Antibody variants against an ArsR-family transcriptional regulator

The target, an ArsR-family regulator from Micrococcaceae: MTAIFSMTPLRAEILRHLSISGGGVTSGDIGRALSVNYRTVGRHLALLEELGIVEANATEQRQGVHVRYRLNTENMKSAERALAKYLHGK

The starting antibody Fv: VH: QITLKESGPTLVKPTQTLTLTCTFSGFSKSVSEMHASWIRQPPGKALEWLASILIGGTKIYNPSLKSRLTVTKDTSKNQVVLTMTNMDPVDTATYYCARTTQNGLDYWGQGTLVTVSS VL: DIQMTQSPSSLSTSVGDRVTITCRASQDIDGVLAWYQQKPGKAPKLLIYDASKLQSGVASRFSGSGSGTDFTFTISSLQPEDVATYFCQQYLDALITFGQGTKLEIK

Computed backbone of the complex, before any changes:
Amino acid sequence: MTAIFSMTPLRAEILRHLSISGGGVTSGDIGRALSVNYRTVGRHLALLEELGIVEANATEQRQGVHVRYRLNTENMKSAERALAKYLHGK
Amino acid sequence: QITLKESGPTLVKPTQTLTLTCTFSGFSKSVSEMHASWIRQPPGKALEWLASILIGGTKIYNPSLKSRLTVTKDTSKNQVVLTMTNMDPVDTATYYCARTTQNGLDYWGQGTLVTVSS
Amino acid sequence: DIQMTQSPSSLSTSVGDRVTITCRASQDIDGVLAWYQQKPGKAPKLLIYDASKLQSGVASRFSGSGSGTDFTFTISSLQPEDVATYFCQQYLDALITFGQGTKLEIK
């Protein structure tokens, strides 16, 4: 339940960028767009992927591959609803 | 020619609020598309990061100073503004603004010395 | 909260000597570390980013290495114009912390 509240200001910025981008982007693309190091971006994307809010195009092999990320809009909507329930005492 | 320039008072009294302005000149992008940071350095001491403002307007503060700091952008003047409340003599330092990139702080202002004294 | 510890705090050596400065992070920062040179009365200048990558326009005698928690900055052959204070900086998670600095002097 509190996993949704693990949002940091930077993680929210990354998530917003994914929402606006419309298509798959790399951690390097996001880093250049936000002027944030790509490794920093990658750590936040890994957490968002673990939560199911972000999807990657890679399966298991990521070494040497340009992994592309996109927002999982259904899971994002579910996370938003869960937050709303929590804030209203449910 | 690319420059950042800090401006504001050089002397403030204890308990007063400091407001510093960083003016960006010669950049191809407006400040609305830049990540910027404020850093200070007491005479003869280490650099201390104060605050950053990201491209999307997200603000990040040094946790030890967060209650005293506000950083904003004034896009009409191409400026980044730092406000620091309740100044104390220990806050005497040179204050720098810098452009933040994915590769660190690549452009720095010349710095402005702010002395906090009665 | 990531602390950066530099050593030595000061160093005096001769022109042409190899200079080594170390920086240790209190936790794993991958390689998200930069090195800066600051001459008296001047703002810092970025030399090295991502632990080992040379900033454009910076002399090749400057280099960096390391990952995780232990980082090294090297000047291969000290020049007179290299007299300065050198700082490491981590920038993981957008929270910035600097090492306390190493003052480099020539004998």

The site centres on a target loop made of Ser35, Val36 and Asn37. Helices on either side supply Arg32 to Leu34 and Arg39, Thr40 and Arg43, while another supplies Pro9, Leu10 and Glu13.

Antibody residues are marked HC (heavy chain) or LC (light chain) and numbered sequentially along each chain; unmarked residues belong to the target. Each variant is built on and compared with the reference, the best design so far. All structures, gains, losses and ties here are computed, not measured.

Q: HC Ile55 rests against Leu34. What does HC Ile55Val do?

A: It is predicted to bind more tightly and becomes the reference. Valine keeps the Leu34 contact with one carbon fewer, so it may fit this hydrophobic spot more comfortably.

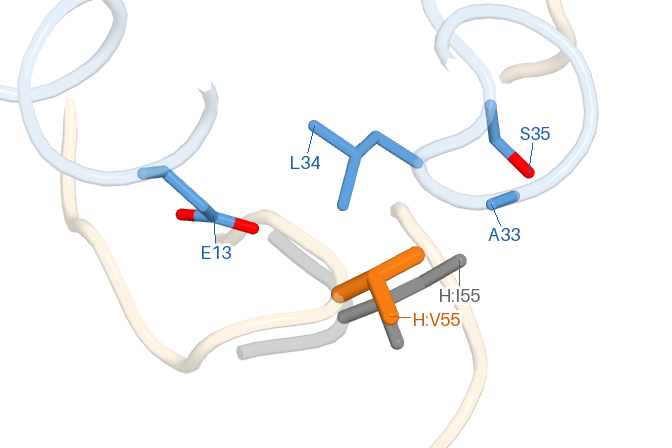
HC Ile55Val near Glu13, Ala33, Leu34 and Ser35, with the old side chain gray, the new one orange and target residues blue. Dashes in these pictures mark polar contacts in a single prediction; a bond that most other predictions lack is treated as absent in the text.

Q: LC Ala94 only grazes Leu10. How does LC Ala94Phe fare?

A: It is far inferior by the score and is dropped. The model finds no reliable pose, so there are no contacts to interpret, though the ring may be too bulky.

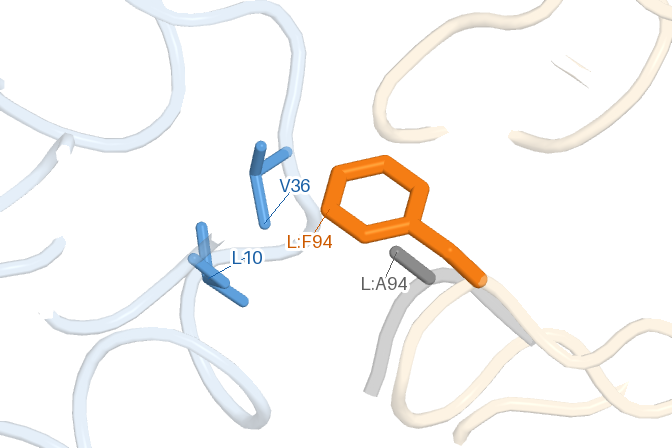
LC Ala94Phe with Leu10 and Val36.

Q: HC His35 touches Ser35 and hydrogen-bonds to its backbone. What about HC His35Arg?

A: The mutation is predicted to be helpful and is carried forward. Arginine keeps both interactions. The HC Gly57 backbone gains a hydrogen bond to Glu13, HC Gln102 meets Ser35 and LC Ala94 settles against Leu10, while HC Thr58 leaves Pro9. A more flexible hydrogen-bond donor may let the surrounding loops seat better.

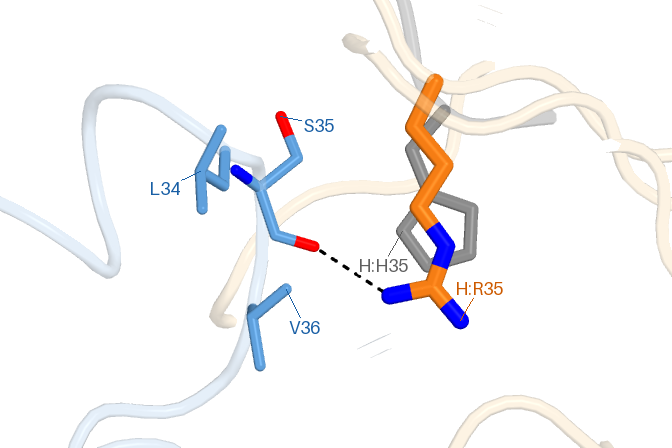
HC His35Arg with Leu34, Ser35 and Val36.

Q: With LC Ala94 now against Leu10, what does LC Ala94Thr do?

A: It is predicted to be harmless, with no gain, so the reference stands. Threonine still contacts Leu10, and LC Asp93 gains a hydrogen bond to His44, but HC Leu54 leaves Leu10 and HC Gln102 leaves Ser35. These changes may cancel out.

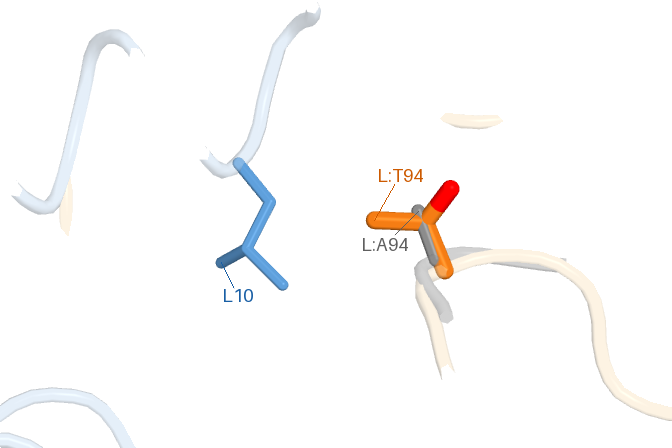
LC Ala94Thr with Leu10.

Q: And LC Ala94Lys, at the same Leu10 contact?

A: This variant is much less likely to bind, by the model. Lysine reaches both Pro9 and Leu10, and HC Thr58 regains Pro9. The added contacts do not explain the loss, but a long, charged side chain probably suits this nonpolar patch poorly.

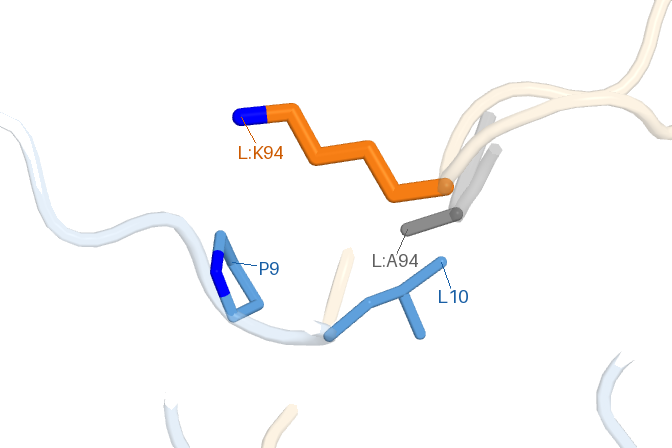
LC Ala94Lys with Pro9 and Leu10.

Q: HC Lys29 brushes Arg32, and HC Glu33 brushes Ala33. What follows from HC Lys29Gln with HC Glu33Asp?

A: The pair is predicted to bind far more weakly. Neither new residue holds a target contact, HC Arg35 loses both interactions with Ser35, and HC Leu54 loses Leu10. One or both original residues may help position the first HC binding loop.

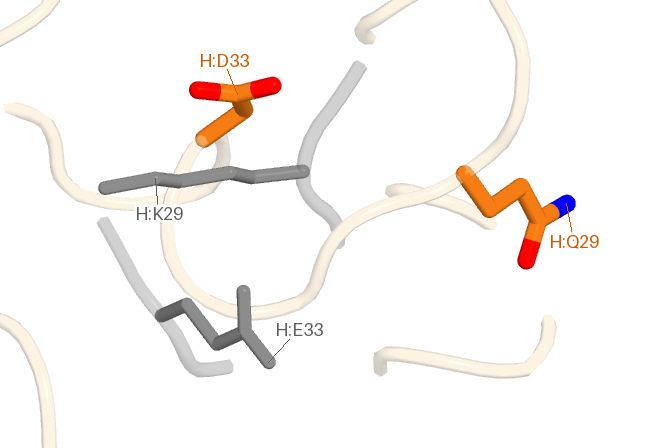
HC Lys29Gln and HC Glu33Asp, with the old binder laid onto the new pose.

Q: HC Gly57 bonds to Glu13 through its backbone; LC Leu92 does likewise to Thr40 and leans on Arg43. How do HC Gly57Lys and LC Leu92Glu fare together?

A: They are inferior by the score. The Glu13 bond survives and LC Glu92 forms a salt bridge with Arg43, but the Thr40 bond goes, as does the packing of LC Asp30 against Arg39. The new charge pair apparently cannot offset the costs, which could come from either mutation.

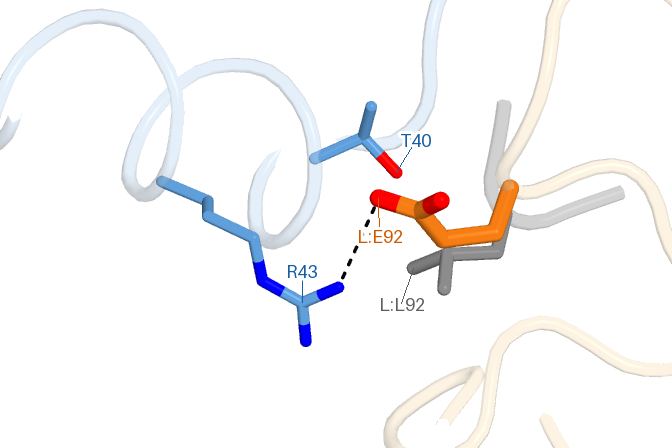
LC Leu92Glu with Thr40 and Arg43.

Q: LC Val32 lies against Asn37 and Arg39, while LC Asp93 skims Leu10, Thr40 and His44. What about LC Val32Ser with LC Asp93Val?

A: By the model, binding becomes much less likely. LC Ser32 hydrogen-bonds to Asn37, and LC Val93 just reaches Arg43. Other residues gain contacts with Pro9, Arg39 and Thr40. Losing the packing of LC Val32 may outweigh all this, though the two mutations cannot be separated.

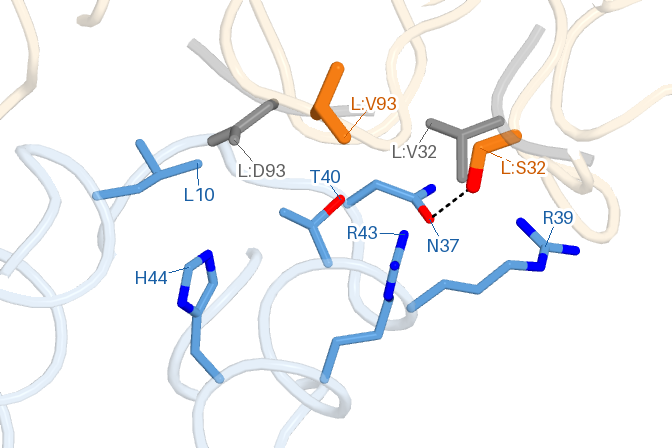
LC Val32Ser and LC Asp93Val with Leu10, Asn37, Arg39, Thr40, Arg43 and His44.

Q: HC Thr58 hydrogen-bonds to Glu13 through both backbone and side chain; LC Ile96 has no lasting target contact. What do HC Thr58Gly and LC Ile96Leu do?

A: The variant is superior by the score and becomes the reference. HC Gly58 keeps the backbone bond, and LC Leu96 remains off the target. LC Leu92 gains packing against Arg39 and Thr40, while HC Gln102 loses Arg32 and Ser35 and LC Ala94 loses Leu10. Glycine may relax the turn around Glu13, or leucine may adjust the antibody's internal packing.

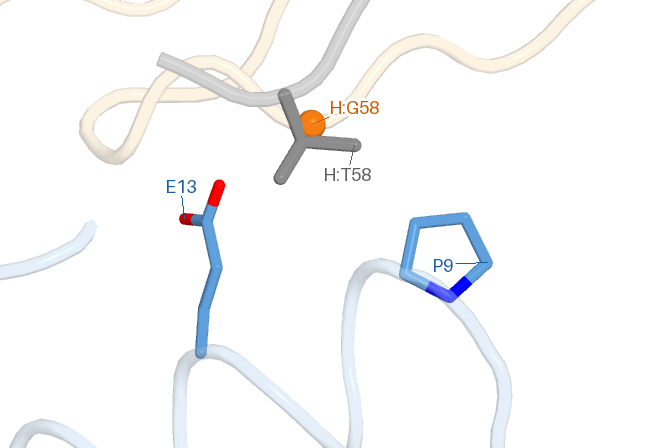
HC Thr58Gly with Pro9 and Glu13.

Q: LC Tyr91 presses against Asn37. How does LC Tyr91Lys compare?

A: It is predicted to bind more weakly. Lysine makes only glancing contact with Asn37 and Thr40, and LC Leu92 loses its packing against Arg39 and Thr40. The aromatic ring probably offers a firm surface that a flexible chain cannot.

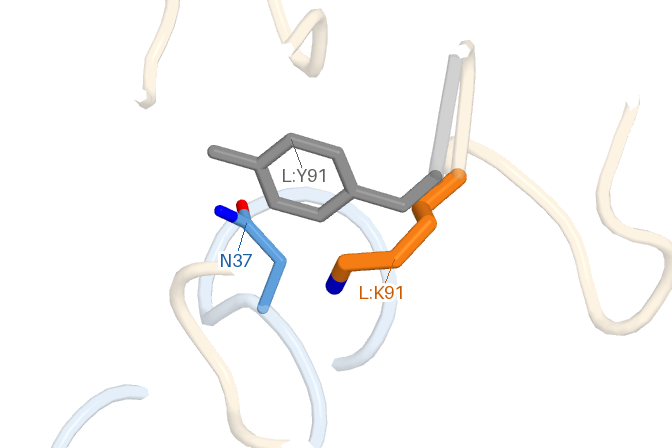
LC Tyr91Lys with Asn37.

Q: HC Val55 sits on Leu34. What happens with HC Val55Arg?

A: The mutation is predicted to be very harmful. Arginine contacts Ala33 and Leu34 and bonds to the Ala33 backbone, but HC Arg35 loses its packing against Ser35. A large, charged group here may disturb the neighbouring fit.

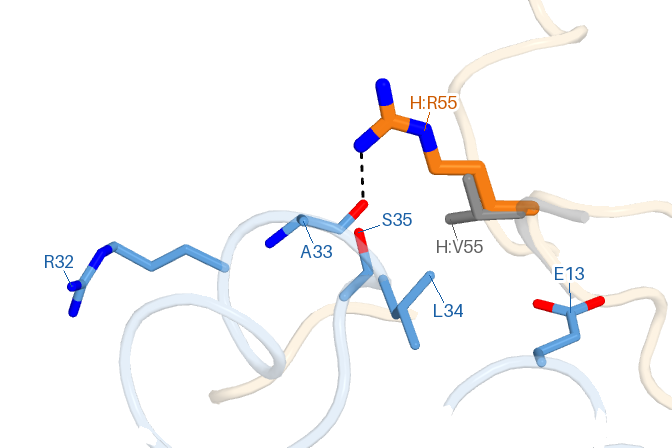
HC Val55Arg with Glu13 and Arg32 to Ser35.

Q: LC Val32 contacts Asn37 and Arg39. What does LC Val32Tyr do?

A: Predicted binding is much weaker. Tyrosine keeps both contacts and adds a hydrogen bond to Asn37. However, HC Gln102 trades its Asn37 bond for interactions with Ser35, and packing is lost between HC Arg35 and Ser35 and between LC Asp30 and Arg39. The ring may push the target loop out of place.

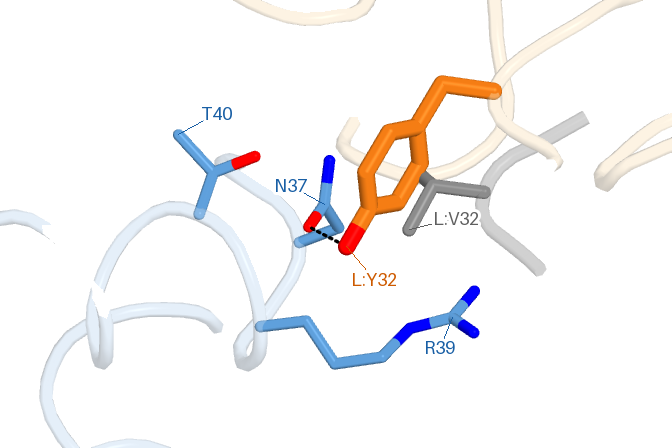
LC Val32Tyr with Asn37, Arg39 and Thr40.

Q: HC Val55 touches Leu34, and LC Asp50 hydrogen-bonds to Asn37. What about HC Val55Met with LC Asp50Tyr?

A: By the score, the pair is far inferior. Methionine spans Leu34 and Ser35; tyrosine covers Asn37 to Arg39 and bonds to the Tyr38 backbone. Yet Asn37 loses its hydrogen bonds to both LC Asp50 and HC Gln102. Extra bulk seems a poor substitute for those bonds, although either mutation could be responsible.

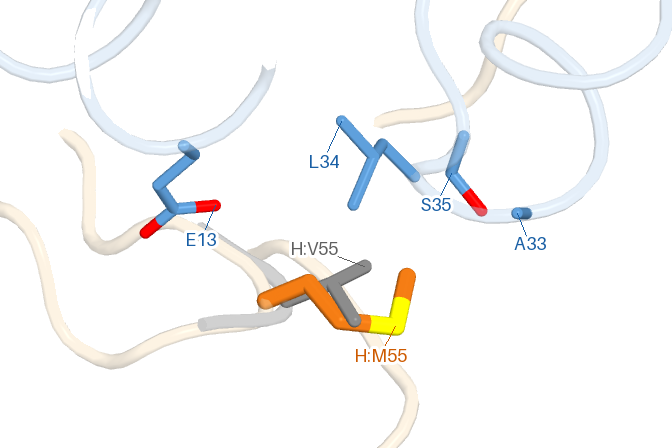
HC Val55Met with Glu13, Ala33, Leu34 and Ser35.

Q: HC Arg35 lies against Ser35 and bonds to its backbone. How does HC Arg35Gln fare?

A: It is about level by the score, and arginine stays. Glutamine keeps the hydrogen bond without the packing, suggesting that a flexible donor matters more than positive charge.

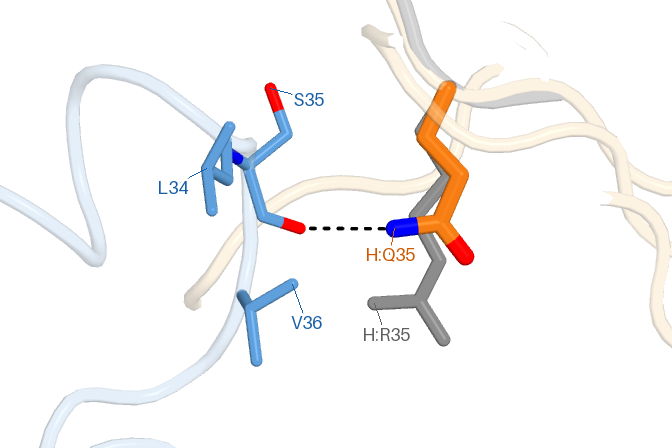
HC Arg35Gln with Leu34, Ser35 and Val36.

Q: With HC Arg35 on Ser35 and HC Val55 on Leu34, what do HC Arg35Ala and HC Val55Pro do?

A: Together they are predicted to be harmful. Alanine only grazes Leu34 and Ser35, with no hydrogen bond. Proline keeps Leu34 and HC Gln102 regains Arg32, but HC Leu54 and HC Ile60 both leave Pro9. The missing bond, a loop reshaped by proline, or both may account for the result.

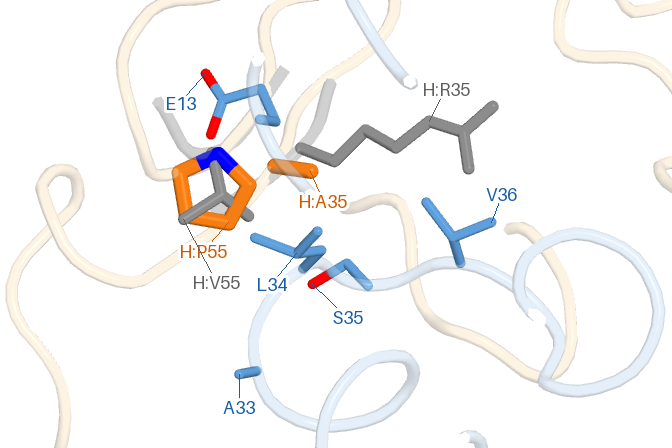
HC Val55Pro and HC Arg35Ala with Glu13 and Ala33 to Val36.

Q: LC Leu95 makes no persistent target contact. What about LC Leu95Ala?

A: It is predicted to be harmless, and the reference is unchanged. Alanine also stays off the target, which probably explains the tolerance.

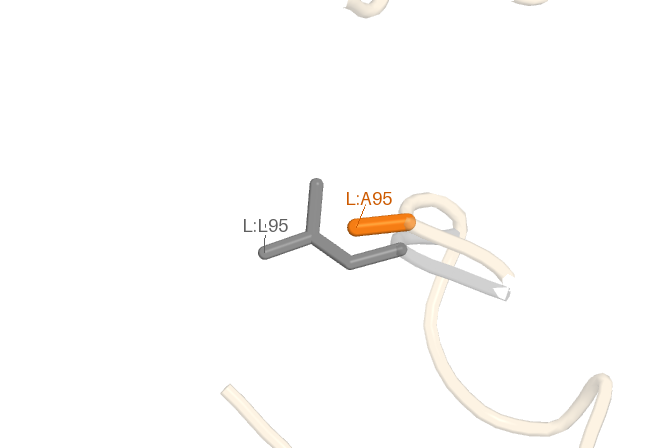
A close-up of LC Leu95Ala.

Q: LC Asp30 touches Arg39 and forms a salt bridge with it. What does LC Asp30Ser do?

A: Binding is about as likely as before, by the model, so aspartate stays. LC Ser30 instead hydrogen-bonds to Arg39 through its own backbone, which may make up for the lost salt bridge.

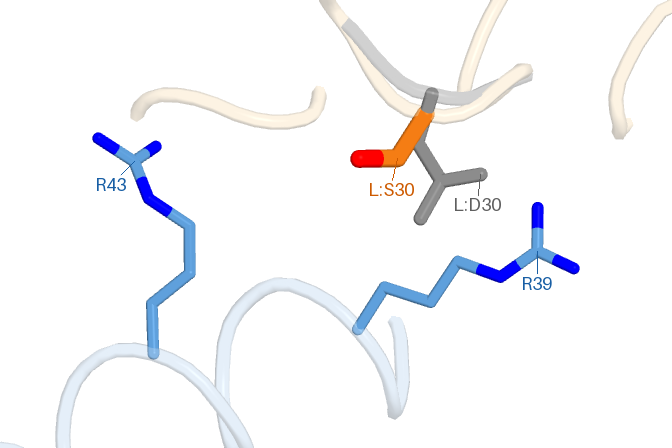
LC Asp30Ser with Arg39 and Arg43.

The best design overall carries HC His35Arg, HC Ile55Val, HC Thr58Gly and LC Ile96Leu. It is far superior to the start by the score, and its interface is predicted with confidence.

Its sequence: VH: QITLKESGPTLVKPTQTLTLTCTFSGFSKSVSEMRASWIRQPPGKALEWLASILVGGGKIYNPSLKSRLTVTKDTSKNQVVLTMTNMDPVDTATYYCARTTQNGLDYWGQGTLVTVSS VL: DIQMTQSPSSLSTSVGDRVTITCRASQDIDGVLAWYQQKPGKAPKLLIYDASKLQSGVASRFSGSGSGTDFTFTISSLQPEDVATYFCQQYLDALLTFGQGTKLEIK

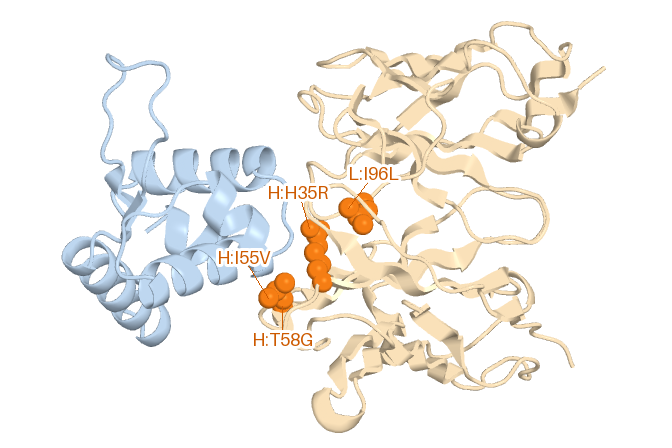
The final complex, with the target pale blue, the binder pale orange and side chains that differ from the start as orange spheres.

The predictions favor a binder that holds the central target loop with hydrogen bonds and closely fitted side chains. The Ser35 backbone is best served by a flexible donor at HC 35, either arginine or glutamine. Asn37 sits against compact LC Val32 and aromatic LC Tyr91, with hydrogen bonds to LC Asp50 and the HC Gln102 backbone.

On one flank, the model prefers small, hydrophobic valine at HC 55 against Leu34. The backbones of glycines at HC 56 to 58 bond to Glu13, while HC Leu54 and HC Ile60 cover Pro9. On the other flank, LC Leu92 lies across Arg39, Thr40 and Arg43, and LC 30 accepts aspartate or serine. LC 94, near Leu10, is best kept as small as alanine or threonine.

The predictions argue against large side chains at HC 55, LC 32 and LC 94, lysine at LC 91, and the paired mutations tried at HC 29 and HC 33. A new hydrogen bond or salt bridge is no assurance of tighter predicted binding, especially when existing contacts with Ser35 or Asn37 are lost along the way.